# An antibody Fv against a bacterial cytoplasmic protein

The starting design is an antibody Fv that sits with both chains against its target, a bacterial cytoplasmic protein or possibly one domain of it.

Target sequence: MDKNDWRLTNQEKYLFGKTLTLKKFIPTKTDHEHCEFCWQKIVDENHPDIIREAYTTNDEYYWVCPDCYNDFKEMFKWK

Starting design: VH: QVQLQESGGDLVKPGGSLRLSCAASGFTFSDYTMNWVRQAPGKGLEWLSSIDKRSEVINYADSVKGRFTISRDNAKNSLYLQMNSLRAEDTAVYYCARSPTRSRRDITLGYWGQGTLVTVSS VL: QSALTQPPSASGSPGQSVTISCTGTSSNGRFMNYVSWYQQHPGKAPKLMIYEVSNRASGVPDRFSGSKSGNTASLTVSGLQAEDEADYFCSSLAAPNILVFGGGTKLTVL

A model of the two together, with the target as the first chain:
Amino acid sequence: MDKNDWRLTNQEKYLFGKTLTLKKFIPTKTDHEHCEFCWQKIVDENHPDIIREAYTTNDEYYWVCPDCYNDFKEMFKWK
Amino acid sequence: QVQLQESGGDLVKPGGSLRLSCAASGFTFSDYTMNWVRQAPGKGLEWLSSIDKRSEVINYADSVKGRFTISRDNAKNSLYLQMNSLRAEDTAVYYCARSPTRSRRDITLGYWGQGTLVTVSS
Amino acid sequence: QSALTQPPSASGSPGQSVTISCTGTSSNGRFMNYVSWYQQHPGKAPKLMIYEVSNRASGVPDRFSGSKSGNTASLTVSGLQAEDEADYFCSSLAAPNILVFGGGTKLTVL
Repeated sequence: MDKNDWRLTNQEKYLFGKTLTLKKFIPTKTDHEHCEFCWQKIVDENHPDIIREAYTTNDEYYWVCPDCYNDFKEMFKWK
Repeated sequence: QVQLQESGGDLVKPGGSLRLSCAASGFTFSDYTMNWVRQAPGKGLEWLSSIDKRSEVINYADSVKGRFTISRDNAKNSLYLQMNSLRAEDTAVYYCARSPTRSRRDITLGYWGQGTLVTVSS
Repeated sequence: QSALTQPPSASGSPGQSVTISCTGTSSNGRFMNYVSWYQQHPGKAPKLMIYEVSNRASGVPDRFSGSKSGNTASLTVSGLQAEDEADYFCSSLAAPNILVFGGGTKLTVL
């Protein structure tokens, strides 16, 4: 995986080694989220450009879309 | 309602240091991502830095990286900018700004303070 | 590195329409769906007008509208009024969590 990927900034500081689980986004505290890498919008709506499920931390604070999860899971050692 | 008040702007010499503060009221400060933006006299807006509600996601513009440090104290409803190694080109009005929503990834700047002037001159 | 390009000035007469462009380049071109527009009167803080290309912020009159075509976002001010004379800045992402502004456009009402 290219270390110069445009999606990479400093996410290793808060996402390295985390456990990420695929969950449906539920808009209780926020009305939407974004992937930490590609900025893909994650919202509970049925729309072609929008996803409703993504990988997230146990506290659901950080979200990663399925494509970026697969692209970066080895680099970040996600469990 | 939402109020943001910057303070700490002053006249300083090149190479000096200054700490800016932003006092927040009228909302739950600890729920929101906060930002610093500056504007040199007669010039455009330059985003400088952001900090999420947990102080875990912190980012800087290249122009200030290594010299400026953003921080927050959620118990005091306060945002800070520590500015070191100041240069003449850092002369600007400095604004703090809040996102319009509690989404930590909301990149819009819905609420702004009135700014504090920093002048860097011999 | 990253830039949003705006014309330095624009003008129109009262009642006319004026459009201000904001063109993404290299690293922020992929983020043009997240463009916001800010209005700034002299001596005042900026005010959010439009977010996510076309959504008006609360309290913003509907004569302000936003759109996007390809890599260029546009702010259109219709029914131009004297108080619309101000500087206008677009913004978006240059990278995840990294914000950038365009250089600004001074709108003059003739």

Residues are numbered sequentially along each chain. CDR-H2 lies against the target's Asn10, Tyr14, Asp59, Tyr61 and Tyr62, while arginines in CDR-H3 reach its Glu33 and Glu36. The light chain gathers around target Trp39 and extends to Trp6 and Lys41. Every structure here, and every gain, loss or tie in binding, is a computational estimate rather than a measurement.

## CDR-H3 and the target's tyrosines

Heavy-chain Asp106 has no steady contact with the target. What is D106S predicted to do to affinity?

It leaves it about unchanged. Serine makes no steady contact either, which may explain the tolerance, although heavy-chain Arg105 loses its salt bridge to target Glu33 and light-chain Pro96 leaves target Trp39. The starting design stays.

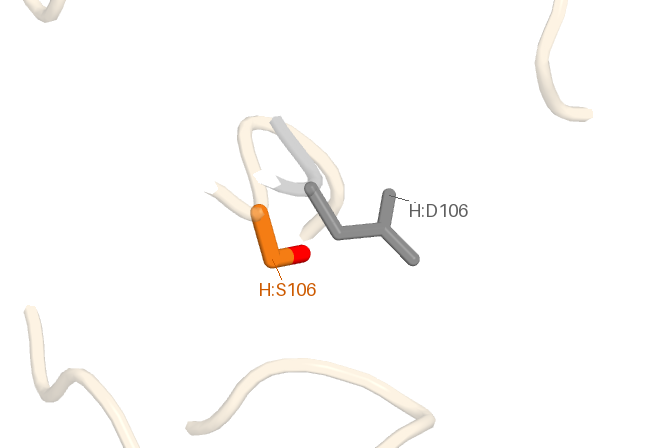
Heavy-chain D106S, with the old side chain gray and the new one orange; target residues, blue in close-ups, are too distant to appear. Only one of the repeated predictions is pictured each time, with dashes for its possible hydrogen bonds; the text goes by what most predictions agree on, which may be fewer bonds.

Heavy-chain Glu56 hydrogen-bonds to target Tyr62, and light-chain Glu52 forms a salt bridge with target Lys41. Is a design with heavy-chain E56L and light-chain E52D predicted to bind worse than the best design so far?

Yes, it is worse, and is set aside. Leucine only grazes target Tyr14 and Tyr62, and the shorter aspartate no longer reaches the lysine. Either lost polar contact could be responsible.

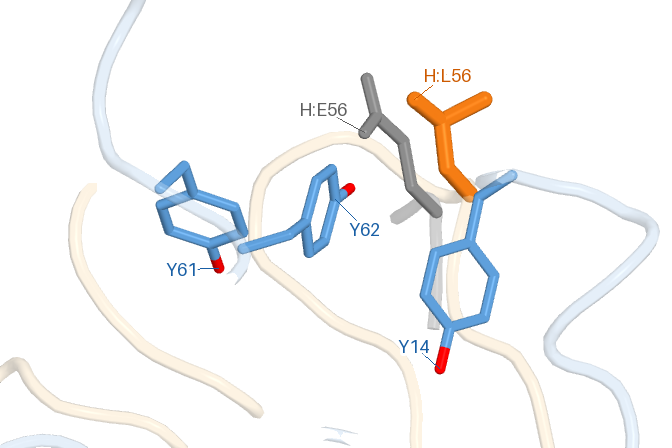
Heavy-chain E56L beside target Tyr14, Tyr61 and Tyr62.

Heavy-chain Thr101 just brushes target His32. If the T101D design were made, would it be expected to lose grip?

No, its predicted grip tightens, and T101D is carried forward. Aspartate has no steady target contact, and the same contacts lapse as with D106S, so the contacts do not explain the gain.

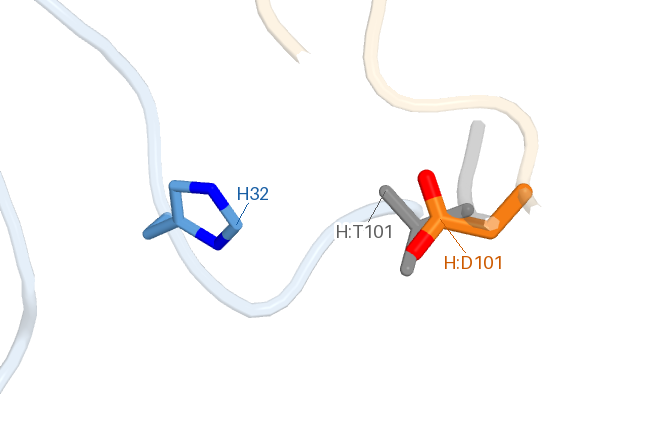
Heavy-chain T101D near target His32.

## The heavy-chain loops and CDR-L1

Heavy-chain Glu56 bonds to target Tyr62, while light-chain Arg30 rests on target Trp6. Is heavy-chain E56F with light-chain R30L deleterious to predicted binding?

Yes, severely, and neither is kept. Phenylalanine only skims target Tyr14 and Tyr62, and leucine loses the tryptophan. Heavy-chain Asp52 switches its hydrogen bond from target Tyr61 to Tyr62. Both hydrophobic replacements seem to give up a contact without finding useful packing.

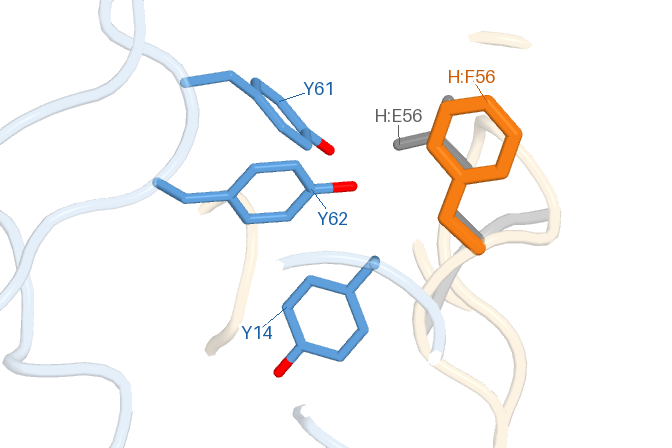
Heavy-chain E56F with target Tyr14, Tyr61 and Tyr62.

Heavy-chain Arg54 forms a salt bridge with target Asp59 and lies against Tyr61; light-chain Phe31 touches target Trp6. What do heavy-chain R54Q and light-chain F31Y do to computed affinity?

They lower it sharply and are dropped. Both new residues retain their aromatic partners, but neutral glutamine cannot form the salt bridge. That is a plausible cause, though the tyrosine's added hydroxyl may also matter.

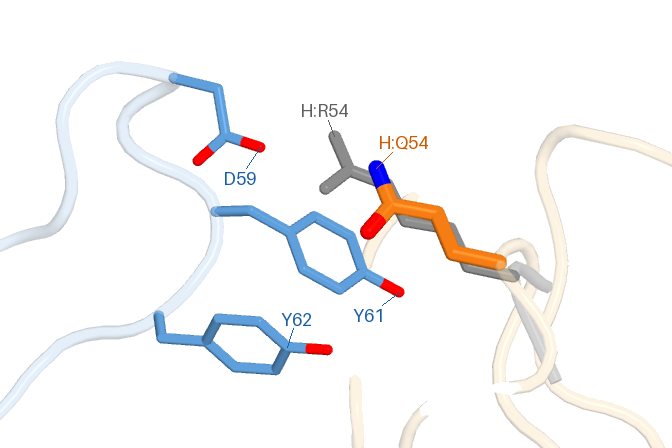
Heavy-chain R54Q with target Asp59, Tyr61 and Tyr62.

Heavy-chain Arg102 now only grazes target Thr30, and light-chain Arg30 still rests on target Trp6. Is a design with heavy-chain R102L and light-chain R30H modelled as a worse binder than the best design so far?

No, it is better, and both substitutions are kept. Leucine lightly touches target Lys29 and Thr30, histidine stays against Trp6, and light-chain Phe31 regains a contact with target Trp39. Removing a positive charge near the lysine may help, as may setting a ring against Trp6, but the effects are not separated.

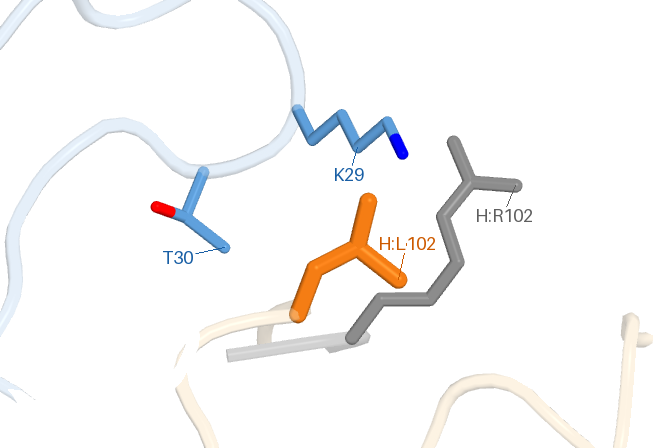
Heavy-chain R102L beside target Lys29 and Thr30.

Heavy-chain Arg54 engages target Asp59 and Tyr61, and light-chain Phe31 spans target Trp6 and Trp39. Would a design with heavy-chain R54N and light-chain F31P be expected to lose grip?

Yes, its predicted grip loosens greatly, so it is discarded. Asparagine loses the salt bridge and merely brushes target Tyr61 and Tyr62, while proline holds neither tryptophan. The cost probably reflects losing a charge pair and an aromatic contact together.

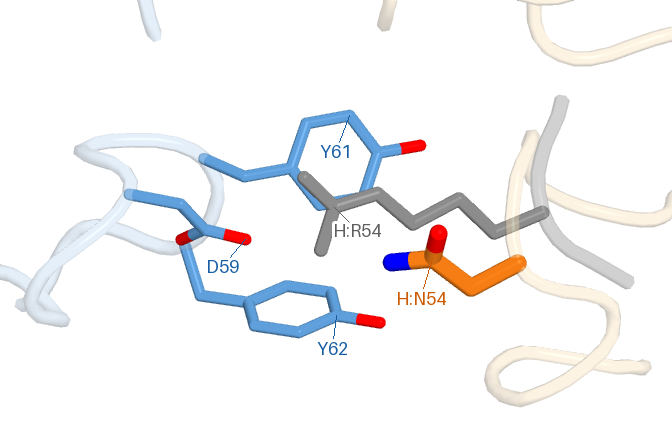
Heavy-chain R54N with target Asp59, Tyr61 and Tyr62.

## Along CDR-H2

Heavy-chain Val57 nestles against target Tyr14 and Tyr62. Is V57L deleterious to modelled binding?

Yes, it is deleterious, and valine stays. Leucine keeps target Tyr14 but loses Tyr62, even as heavy-chain Arg105 recovers its salt bridge to target Glu33. The compact, beta-branched valine seems to fit the two rings better than a longer side chain.

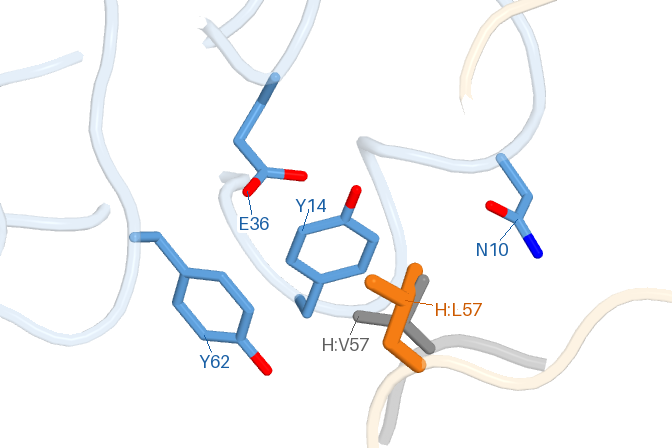
Heavy-chain V57L among target Asn10, Tyr14, Glu36 and Tyr62.

Heavy-chain Lys53 lies against target Tyr61. What does K53R do to predicted affinity?

It makes little difference, and lysine is retained. Arginine contacts the same ring, suggesting that either long, positively charged side chain can do this job.

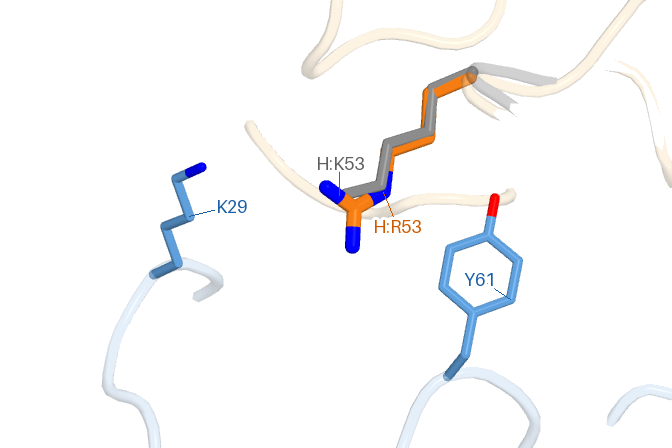
Heavy-chain K53R near target Lys29 and Tyr61.

Heavy-chain Glu56 still hydrogen-bonds to target Tyr62. Is a design with E56L alone predicted to bind worse than the best design so far?

Yes, it is worse, and glutamate stays. Leucine makes only glancing contact with target Tyr14 and Tyr62, and a new bond from heavy-chain Asp52 to that Tyr62 apparently fails to compensate. With the substitution isolated, the likely lesson is that the tyrosine's hydroxyl favors a polar partner here.

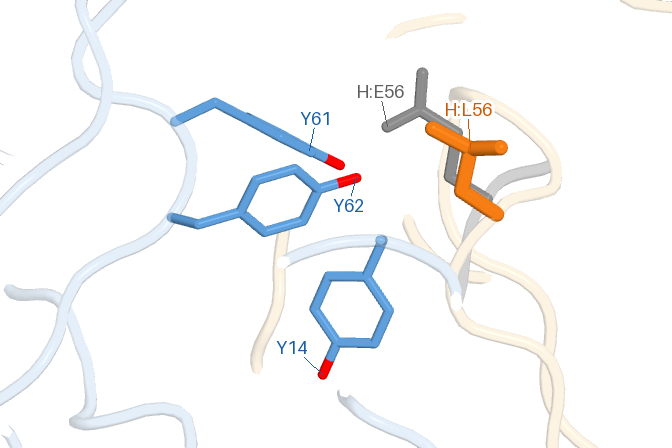
Heavy-chain E56L with target Tyr14, Tyr61 and Tyr62.

## Around the target's tryptophans

Heavy-chain Asp101 now brushes target His32, and light-chain His30 leans on target Trp6. If heavy-chain D101T and light-chain H30R restored the starting residues, would the design be expected to lose grip?

Yes, its predicted grip loosens, so neither reversal is kept. Threonine has no steady contact; arginine still meets target Trp6, but light-chain Phe31 loses target Trp39. This agrees with the earlier benefit of aspartate, without establishing the histidine's own share.

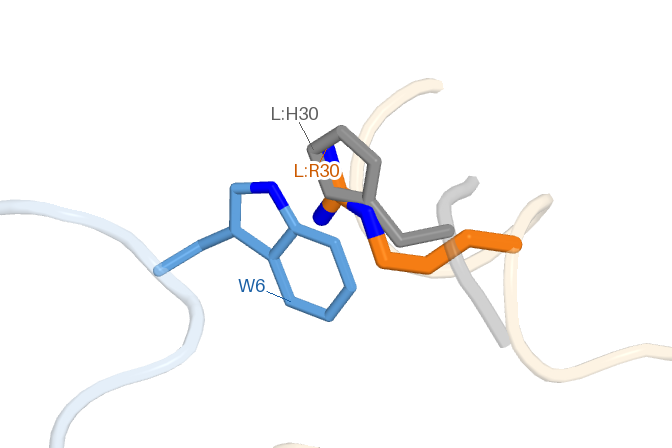
Light-chain H30R beside target Trp6.

Light-chain Leu93 sits against target Trp39. Is L93M deleterious to computed binding?

No, it is roughly neutral, and leucine remains. Methionine touches the same tryptophan, so a flexible hydrophobic side chain of similar size appears to serve equally well.

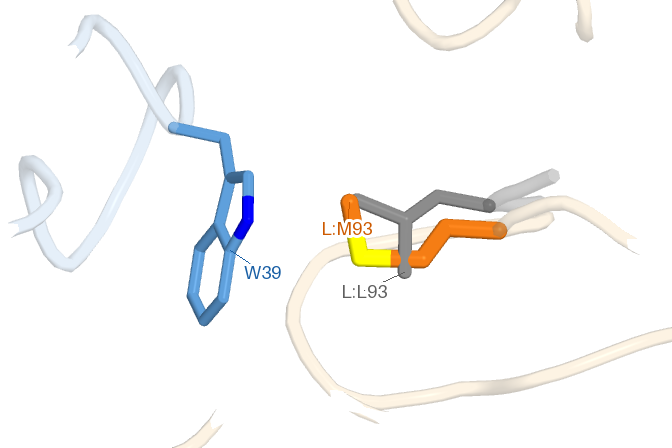
Light-chain L93M beside target Trp39.

Heavy-chain Arg105 contacts target Trp39 and forms a salt bridge with Glu36, while heavy-chain Asp106 skims target His32, His34 and Trp39. What do R105G and D106S together do to predicted affinity?

They raise it, and both are carried forward. Glycine's backbone hydrogen-bonds to target Trp39, while serine has no steady contact. Heavy-chain Ser103 and the backbone of heavy-chain Arg104 gain hydrogen bonds to target Glu33, and that arginine settles against target Glu36. Glycine may let the loop fit more closely. D106S alone is neutral in the starting design, but R105G is never tried alone, so the credit belongs to the pair.

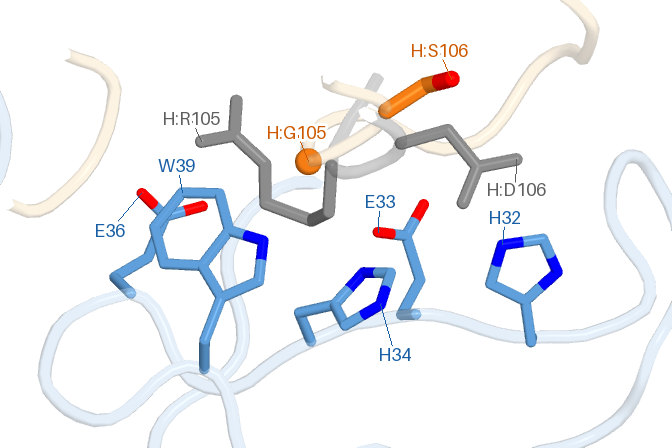
Heavy-chain R105G and D106S with target His32, Glu33, His34, Glu36 and Trp39.

Light-chain Pro96 touches target Arg7, Thr9, Phe37 and Trp39, and its backbone bonds to that threonine. Is the P96L design predicted to bind worse than the best design so far?

Yes, far worse, so proline stays. Leucine contacts only target Glu36 and Trp39, and several newly gained CDR-H3 contacts disappear. Proline's rigid ring probably holds CDR-L3 in a shape that also supports the neighboring loop.

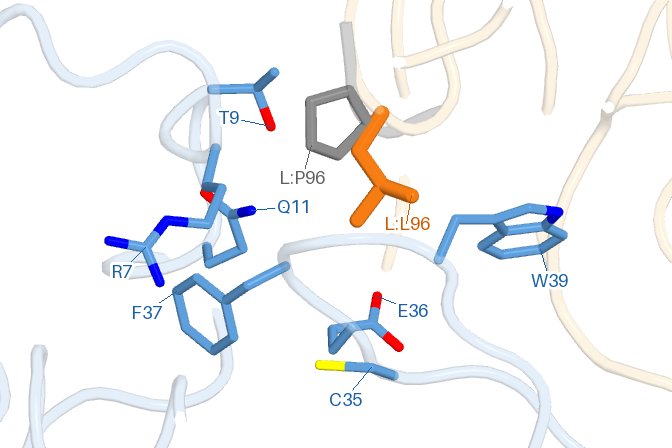
Light-chain P96L with target residues including Arg7, Thr9, Glu36, Phe37 and Trp39.

## CDR-H3 and the surrounding loops

Heavy-chain Leu102 now rests against target Lys29. If the L102E design were made, would it be expected to lose grip?

No, its predicted grip stays about the same, and leucine is retained. Glutamate also lies against the lysine, which gains a salt bridge to heavy-chain Asp31. Hydrophobicity therefore seems unnecessary here, and an added salt bridge need not bring a net gain.

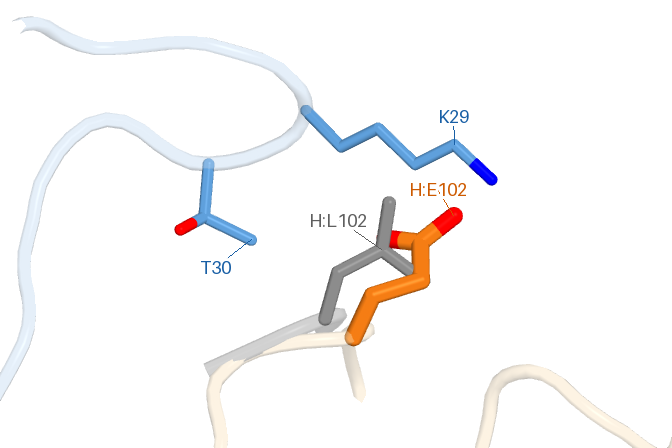
Heavy-chain L102E beside target Lys29 and Thr30.

Heavy-chain Asn59 hydrogen-bonds to target Asn10, as the backbone of heavy-chain Gly105 does to target Trp39. Is N59L with G105M deleterious to predicted binding?

Yes, strongly, and both are dropped. Leucine only grazes target Thr9 and Asn10. Methionine contacts target His34, Cys35, Glu36 and Trp39 but loses the backbone bond, and CDR-L3 loses hydrogen bonds to target Thr9 and Tyr14. Extra packing seems a poor trade for these bonds, though neither substitution can be blamed alone.

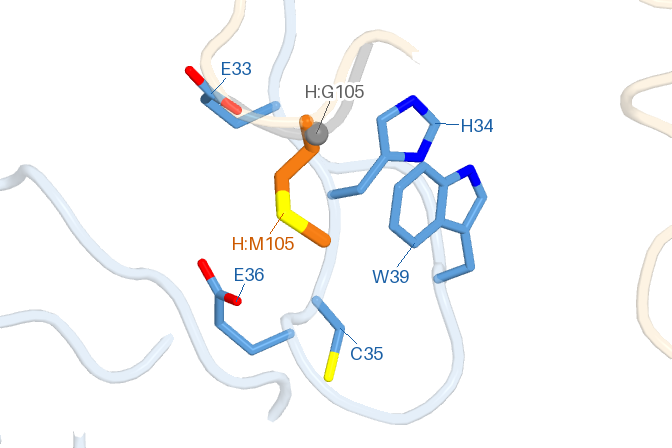
Heavy-chain G105M with target Glu33, His34, Cys35, Glu36 and Trp39.

Light-chain His30 and Leu93 lie against target Trp6 and Trp39, respectively. What do H30Y and L93Y do to modelled affinity?

They lower it and are not kept. Light-chain Tyr30 leaves target Trp6 to bond with the backbone of Gln40, and light-chain Tyr93 both touches and hydrogen-bonds to target Trp39. Heavy-chain Gly105 and Ile107 lose their hold on that tryptophan, suggesting that added bulk crowds out CDR-H3.

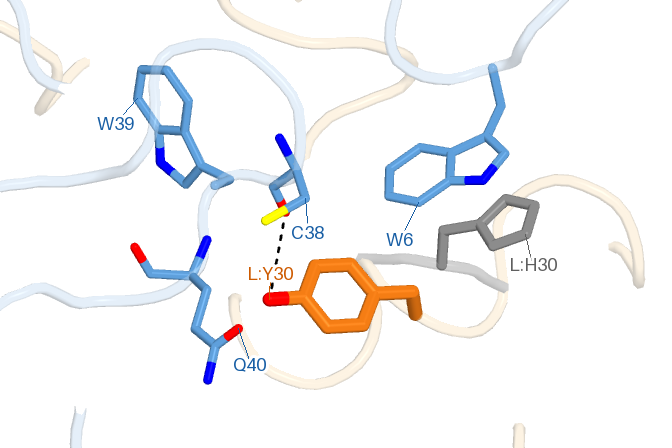
Light-chain H30Y with target Trp6, Cys38, Trp39 and Gln40.

Heavy-chain Arg54 engages target Asp59 and Tyr61. Heavy-chain Arg104 forms a salt bridge with target Glu36, lies along Tyr61 and Tyr62, and bonds through its backbone to target Glu33. Is a design with R54K and R104L predicted to bind worse than the best design so far?

Yes, it is worse, and both arginines stay. Lysine preserves its predecessor's contacts, but leucine makes no steady contact, and nearby hydrogen bonds to target Glu33, Trp39 and Thr9 vanish. The contacts point toward R104L, although no design isolates it.

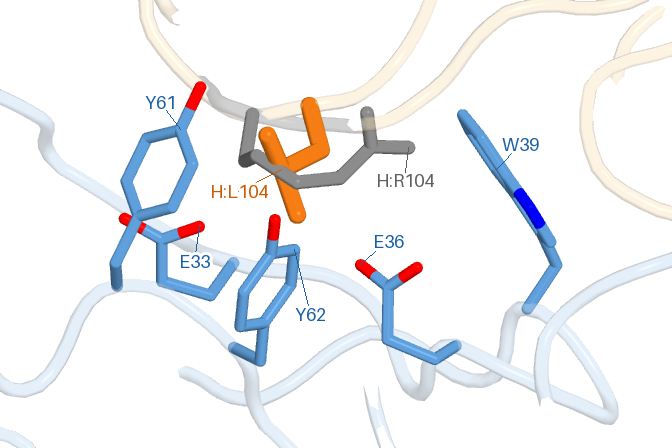
Heavy-chain R104L with target Glu33, Glu36, Trp39, Tyr61 and Tyr62.

## The whole interface

The best design overall carries heavy-chain T101D, R102L, R105G and D106S with light-chain R30H. It is predicted to bind far better than the starting design, and its interface is modelled with confidence.

Final design: VH: QVQLQESGGDLVKPGGSLRLSCAASGFTFSDYTMNWVRQAPGKGLEWLSSIDKRSEVINYADSVKGRFTISRDNAKNSLYLQMNSLRAEDTAVYYCARSPDLSRGSITLGYWGQGTLVTVSS VL: QSALTQPPSASGSPGQSVTISCTGTSSNGHFMNYVSWYQQHPGKAPKLMIYEVSNRASGVPDRFSGSKSGNTASLTVSGLQAEDEADYFCSSLAAPNILVFGGGTKLTVL

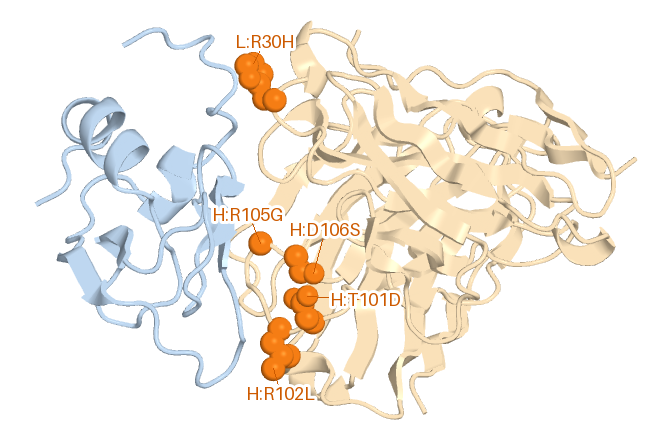
The final complex, with the target pale blue, the binder pale orange and side chains that differ from the start as orange spheres.

In CDR-H2, the predictions favor a positive charge at heavy-chain position 54 for target Asp59, glutamate at 56 for target Tyr62, and compact valine at 57 against target Tyr14 and Tyr62. Heavy-chain Asn59 probably earns its place by bonding to target Asn10.

In CDR-H3, they favor heavy-chain Asp101, Arg104 facing target Glu36, and the small Gly105 and Ser106 pair, with which the loop's backbone bonds to the target. Heavy-chain position 102 accepts leucine or glutamate.

Around the target's tryptophans, they favor light-chain His30 and Phe31, leucine or methionine at light-chain position 93, and especially light-chain Pro96. Several of these preferences rest on paired substitutions and are less certain.

The predictions argue against replacing the polar partners of target Tyr62, Asn10 and Glu36 with hydrophobic side chains, removing the charge opposite target Asp59, or adding bulk where CDR-H3 and CDR-L3 meet at target Trp39.